The target is UPF0102 protein HPY66_0231 from Bacillota.

Target sequence: MASKKEIGDIGERAARSYIEGIGYNILDVNYRSKYGEIDIVAYDGTTLAFIEVKSRRSTRYGTPGEAVDWNKQKRMIKTAMAYLSQNRTFYSQLRFDVVEVIIKEKEIKQVRLIKDAFQSVGRF

Starting nanobody, numbered sequentially along the chain: QVQLVESGGGLVQAGGSLRLSCAASGFKGPIFAMAWYRQAPGKEREWVAAIPLDTDETKYADSVKGRFTISRDNAKNTVYLQMNSLKPEDTAVYYCYVLSNGNYWGQGTQVTVSA

The predicted pose of the binder on its target:
Amino acid sequence: MASKKEIGDIGERAARSYIEGIGYNILDVNYRSKYGEIDIVAYDGTTLAFIEVKSRRSTRYGTPGEAVDWNKQKRMIKTAMAYLSQNRTFYSQLRFDVVEVIIKEKEIKQVRLIKDAFQSVGRF
Amino acid sequence: QVQLVESGGGLVQAGGSLRLSCAASGFKGPIFAMAWYRQAPGKEREWVAAIPLDTDETKYADSVKGRFTISRDNAKNTVYLQMNSLKPEDTAVYYCYVLSNGNYWGQGTQVTVSA
Repeated sequence: MASKKEIGDIGERAARSYIEGIGYNILDVNYRSKYGEIDIVAYDGTTLAFIEVKSRRSTRYGTPGEAVDWNKQKRMIKTAMAYLSQNRTFYSQLRFDVVEVIIKEKEIKQVRLIKDAFQSVGRF
Repeated sequence: QVQLVESGGGLVQAGGSLRLSCAASGFKGPIFAMAWYRQAPGKEREWVAAIPLDTDETKYADSVKGRFTISRDNAKNTVYLQMNSLKPEDTAVYYCYVLSNGNYWGQGTQVTVSA
């Protein structure tokens, strides 16, 4: 049975391969600030996407509310703002995405991209 | 064993059309996405078009939008690239890519567009 860390590592590699394979241009991985972490920073065309990878064993799907912790969402937004203050990136829009990866026996069962997963008014 | 077999490349005059095919076989697990990349001499491989298998939402590089169409046949695990209005700058080796429990690449098929 794969450890929690192994599942996380497999999921992050799969998510990176998936978004690159569908045309995202990755700028950074595992970006950290004093506020938190962002798993992937990437362009989807001219949109700058900040991406969280969620790796799970279960085939049971959670609702968007179950998948999103409001405190984690706030930390991710602050971390994204820190990224922007430290980097001169050009974009038409900012977006927060989630890549969900279902893993069983160290094998990827499903990869799902959820664009604009932070539907609240985190935009300024 | 996994096999990706590309076909359909060749020499064509500018403004012409070609259709690439990639037949995928031997995968034990699910396929998550299929895509085409290309590599011109002396340049890095670049992404051209993709079709994720969960949404079927096709995506294209800006340089090929409106000219190229990616499609697939689920019954045969085959991905296609219809290339219309070809330009000399489209000259490259075109590679089929499949994401599954790993990254899989075809051998490449040469496309040459003469002026």

All structures and binding effects described here are computed predictions, not laboratory measurements.

What happens when the nanobody receives Ala33Leu in CDR1 and Pro52Leu in CDR2? The variant outperforms the starting design in silico by a wide margin and becomes the incumbent. Ala33 only grazes target Tyr18 and Ile22, whereas Leu33 packs against Tyr18 and Gly21 on the target helix. Position 52 loosens its contact with Ile22, and binder Asp54 loses a hydrogen bond to Tyr18. Better nonpolar filling at position 33 may explain the gain, though neither substitution is tested alone.

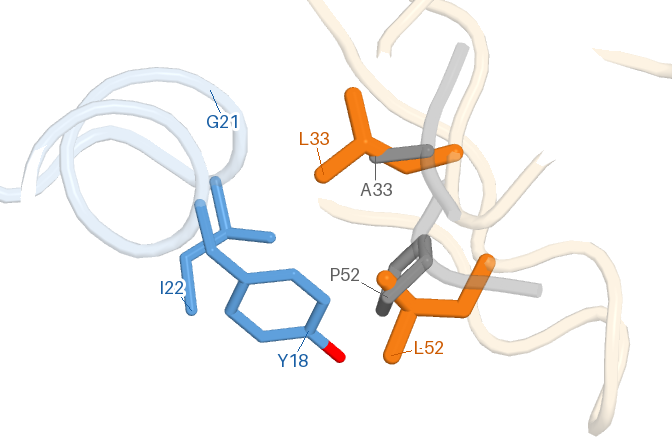
Ala33Leu and Pro52Leu beside target Tyr18, Gly21 and Ile22, with old side chains gray, new ones orange and target residues blue. Each close-up shows one of several predicted models, with close polar atoms joined by dashes; the text goes by what most predictions agree on, which may be fewer bonds.

How does the incumbent respond to Leu33Gln with Lys59Trp in CDR2? The pair is predicted to weaken binding severely, and no reliable pose emerges. Glutamine brings a polar amide where leucine covers target Tyr18, and tryptophan adds bulk where lysine lies against target Ile22. Either could be responsible.

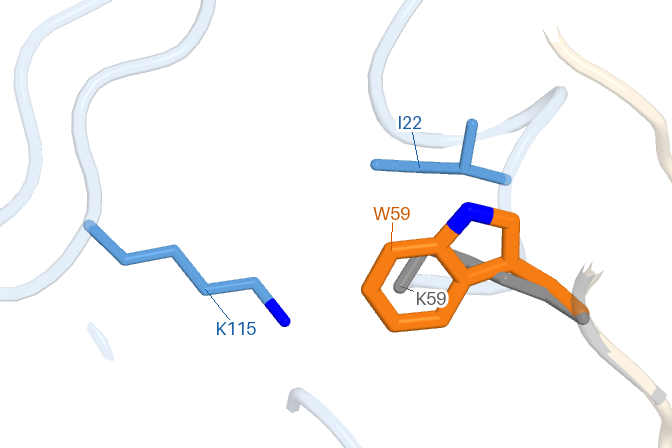
Lys59Trp near target Ile22 and Lys115, overlaid on the earlier pose.

What about Gly29Gln in CDR1 and Asn101Ile in CDR3? This variant is far less likely to bind, by the model, and its placement is uncertain. Gly29 has no stable contact to lose, but Asn101 packs against target Glu107 and hydrogen-bonds to the backbone of Ile108. Isoleucine's side chain cannot form such a bond, which may contribute.

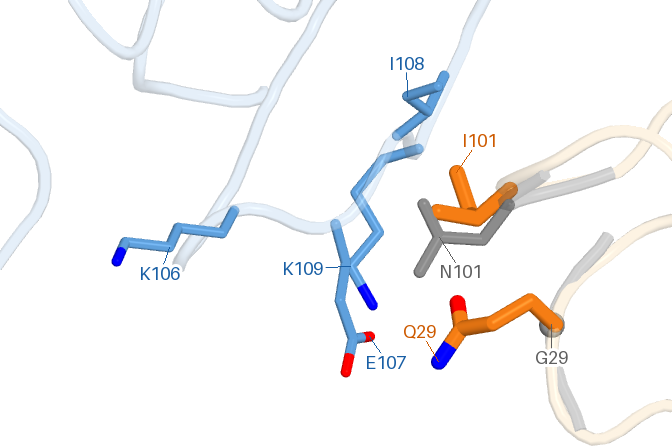
Asn101Ile and Gly29Gln near target Lys106 through Lys109, overlaid on the earlier pose.

How do Pro30Ile in CDR1 and Gly102Asp in CDR3 fare? Together they are expected to enhance affinity, and both carry forward. Pro30 merely brushes target Ile108 and Lys109, while Ile30 packs against Lys109, whose long hydrocarbon stem can suit a nonpolar partner. Position 102 makes no lasting contact before or after, so its role is unexplained. The gain comes despite binder Phe32 losing its packing on target Tyr18, and Asn101 on Glu107.

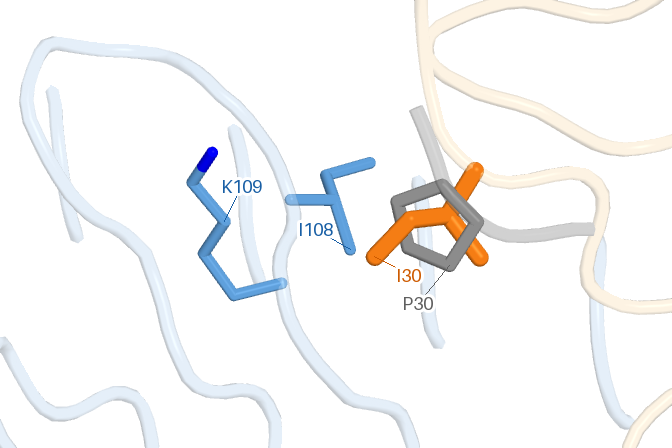
Pro30Ile beside target Ile108 and Lys109.

What follows from Leu33Ile plus Ala50Arg in CDR2? The variant underperforms badly in silico, with no dependable pose. Isoleucine branches closer to the backbone than leucine and may fit differently against target Tyr18 and Gly21. Arginine puts a long, charged side chain where alanine just reaches target Gly21 and Ile22, possibly crowding the helix.

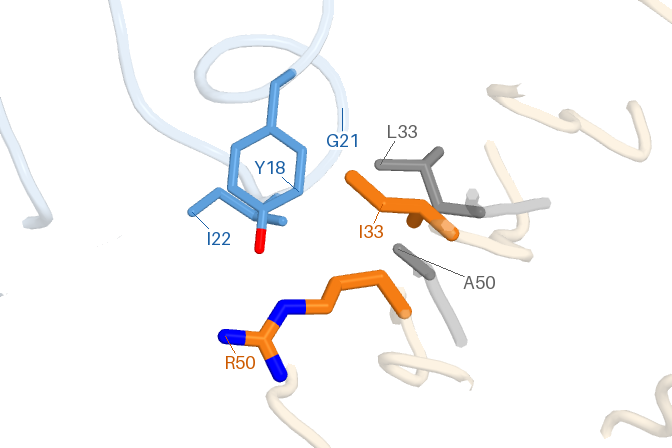
Leu33Ile and Ala50Arg beside target Tyr18, Gly21 and Ile22.

Suppose Leu52Pro restores the original residue, alongside Asn101Ala? The combination is expected to reduce affinity, so the incumbent stays. Leu52 by now packs against target Tyr18, which proline only skims. Ala101 gives up the hydrogen bond to the backbone of target Ile108, and framework Tyr37 loses one to the backbone of target Glu20. These losses plausibly add up.

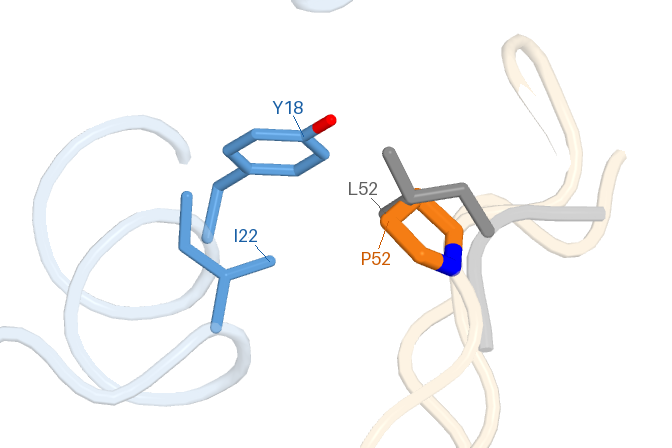
Leu52Pro beside target Tyr18 and Ile22.

What is the effect of Ala50Phe with Tyr97Arg in CDR3? It is predicted to be highly damaging, and the model cannot settle on a pose. Both original residues lightly touch the target helix, Ala50 at Gly21 and Ile22, and Tyr97 at Ser17 and Gly21. Light contact need not mean spare room, and a second large residue at position 50 may again be too much.

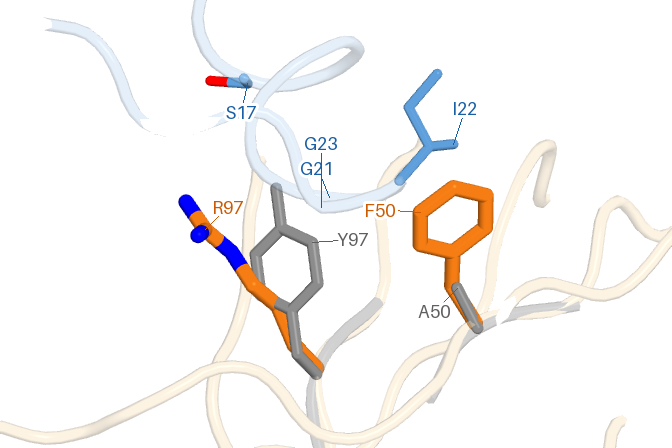
Tyr97Arg and Ala50Phe near target Ser17, Gly21, Ile22 and Gly23, overlaid on the earlier pose.

And if the CDR1 neighbors change together, as Phe32Trp and Leu33Lys? Predicted binding weakens sharply, leaving no trustworthy pose. Phe32 lies along the target strand from Ile108 to Val111, where a larger ring may not fit. Lysine at position 33 could also bury a charge against target Tyr18 and Gly21.

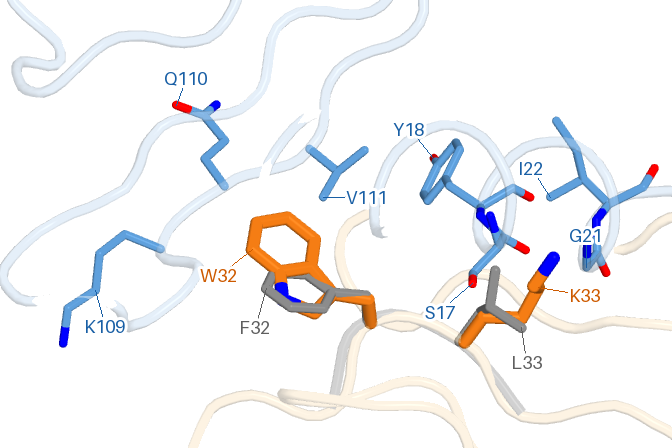
Phe32Trp and Leu33Lys near target Ser17, Tyr18, Gly21, Ile22 and Lys109 through Val111, overlaid on the earlier pose.

Where do Ile30Phe and Phe32Tyr lead? By the model, binding becomes much less likely, and the complex is poorly defined. Both substitutions enlarge residues that already pack against the target strand. A ring may fit poorly beside target Lys109, or tyrosine's hydroxyl may lack a partner near Ile108 and Val111.

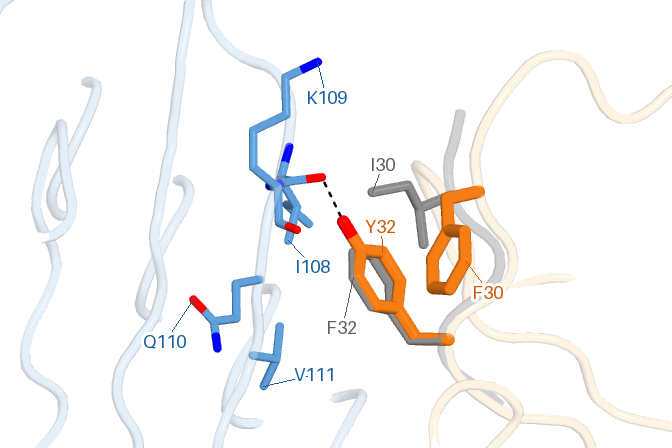
Phe32Tyr and Ile30Phe beside target Ile108 through Val111.

What does Leu33Val do when paired with Asn103Gly in CDR3? The variant greatly underperforms the incumbent in silico. Val33 still packs against target Tyr18 and Gly21 and adds Ile22, but Gly103 loses asparagine's hydrogen bond to target Ser17. Elsewhere in the binder, Phe32 and Leu52 gain packing while Trp47 loses some. These mixed changes do not readily explain so large a drop.

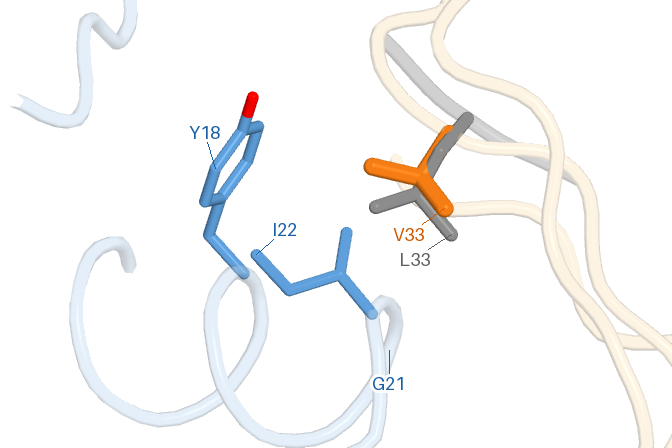
Leu33Val beside target Tyr18, Gly21 and Ile22.

How does CDR3 respond to Tyr97Asp and Asn101Lys? A steep reduction in affinity is expected, and no convincing pose is found. Aspartate replaces a ring near target Ser17 and Gly21 with a negative charge, perhaps unwelcome so close to Glu20. Lysine replaces the short amide that bonds to the backbone of target Ile108.

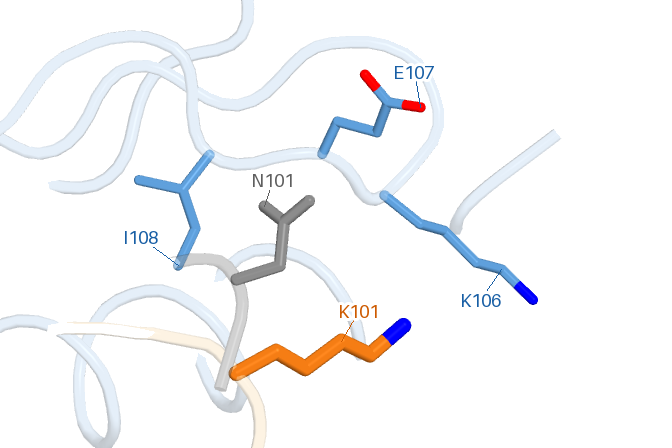
Asn101Lys near target Lys106, Glu107 and Ile108, overlaid on the earlier pose.

What if Phe32Trp is combined with Ala50Val? The pair is predicted to be very damaging, with the binder's position unresolved. Tryptophan again enlarges the ring against target Ile108 through Val111, and valine adds branching beside target Gly21 and Ile22. Both sites may be tight, although paired substitutions cannot establish that for either.

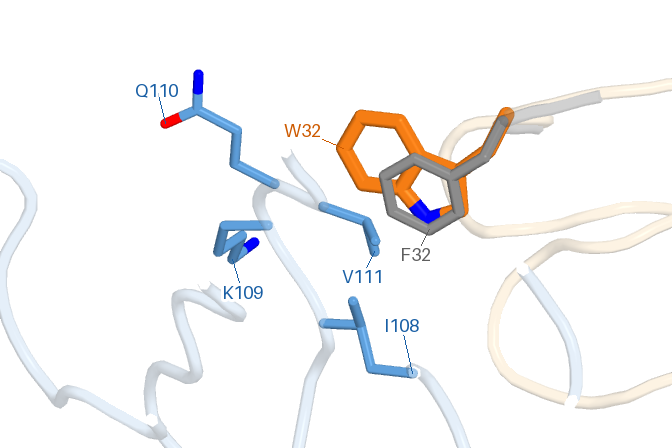
Phe32Trp near target Ile108 through Val111, overlaid on the earlier pose.

What comes of Lys59Arg together with Asn101Ile? This variant is predicted to weaken binding considerably. Arg59 forms a salt bridge with target Asp44, but gives up lysine's packing on Ile22 and remains near the like charge of target Lys115. Ile101 loses the hydrogen bond to target Ile108, and binder Trp47 no longer packs against Gly21. The salt bridge apparently does not compensate.

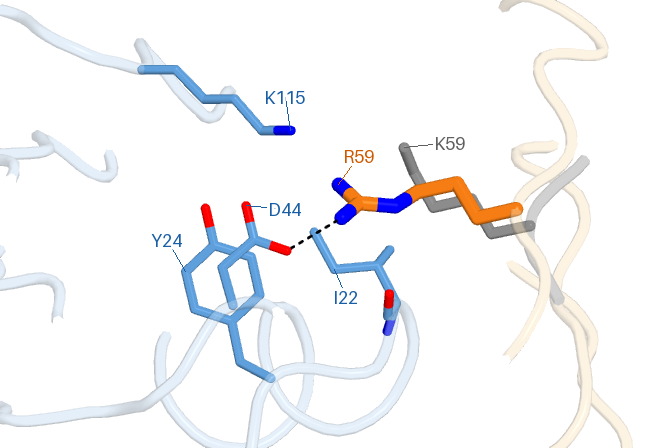
Lys59Arg near target Ile22, Tyr24, Asp44 and Lys115.

What is the result of Leu33Asp with Leu99His in CDR3? The model makes binding far less likely and offers no secure pose. Both leucines rest on target Tyr18, with Leu33 also covering Gly21 and Leu99 reaching Ser17. Charged and polar replacements probably suit this surface poorly, since burying them means stripping away water.

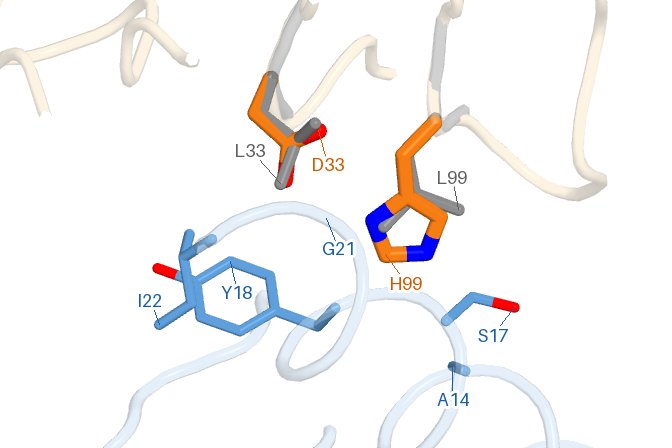
Leu99His and Leu33Asp near target Ala14, Ser17, Tyr18, Gly21 and Ile22, overlaid on the earlier pose.

How do Ile30Val and Asn103Pro compare with the incumbent? They are predicted to be tolerated, with essentially no change, and are not carried forward. The shorter Val30 only grazes target Lys109, and Pro103 loses the hydrogen bond to target Ser17. Meanwhile, binder Phe32 regains packing on Tyr18 and Tyr97 bonds to the backbone of Ser17, which may offset those losses.

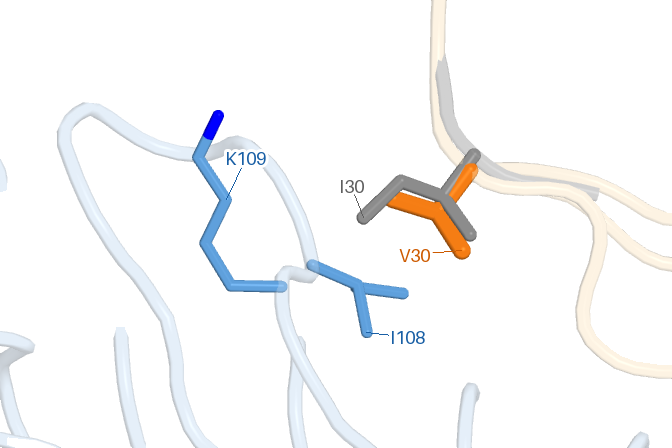
Ile30Val beside target Ile108 and Lys109.

What happens when Gly29Gln is paired with Leu99Ala? The variant outperforms the incumbent in silico and replaces it. Unlike glycine, Gln29 hydrogen-bonds to the backbone of target Ile108, while binder Asn101 loses its own bond there. Ala99 keeps contact with target Ser17 but leaves Tyr18, against which Phe32 now packs. Tyr97 packs against Ser17 and bonds to its backbone, while Asn103 loses its bond to that serine. The smaller alanine may let its neighbors settle closer, and the earlier setback with Gly29Gln may have come from Asn101Ile.

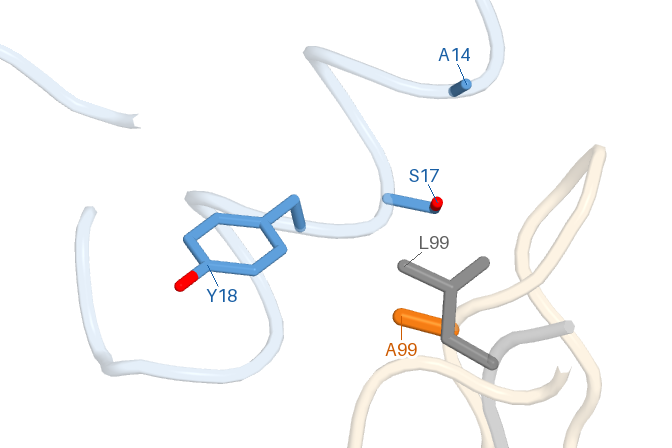
Leu99Ala beside target Ala14, Ser17 and Tyr18.

This variant is the best overall, carrying Gly29Gln, Pro30Ile, Ala33Leu, Pro52Leu, Leu99Ala and Gly102Asp. It has a confidently modeled interface and is predicted to bind far better than the starting nanobody.

Final sequence: QVQLVESGGGLVQAGGSLRLSCAASGFKQIIFLMAWYRQAPGKEREWVAAILLDTDETKYADSVKGRFTISRDNAKNTVYLQMNSLKPEDTAVYYCYVASNDNYWGQGTQVTVSA

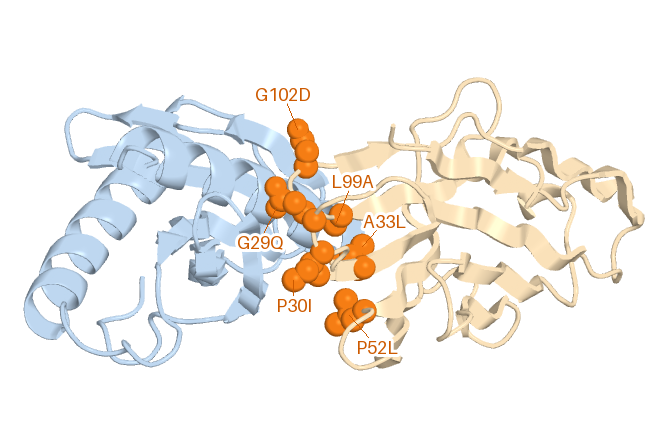
The final complex, with the target pale blue, the binder pale orange and side chains that differ from the start as orange spheres.

The predictions favor a binder that covers both the target helix from Ser17 to Ile22 and the strand from Ile108 to Val111. Nonpolar side chains of the right shape form the center: Phe32 spans helix and strand, Leu33 covers target Tyr18 and Gly21, and Ile30 rests on target Lys109. Binder Trp47 and the stem of Lys59 pack against target Ile22, while small residues appear suitable at binder positions 50 and 99.

Around this center, the model favors side chains that can hydrogen-bond to the target backbone: Gln29 to Ile108, Tyr37 to Glu20, Trp47 to Gly21 and Tyr97 to Ser17. Binder Tyr97 and Asn103 also bond to target Glu20, and the backbone of Ser100 bonds to target Ser17.

The predictions argue against enlarging binder Phe32 or Ala50, replacing Leu33 with polar, charged or beta-branched residues, and putting a charge at position 97. Every variant replacing Asn101 also underperforms in silico, although its hydrogen bond is absent from the final design. Because all substitutions come in pairs, these preferences remain inferences about each position.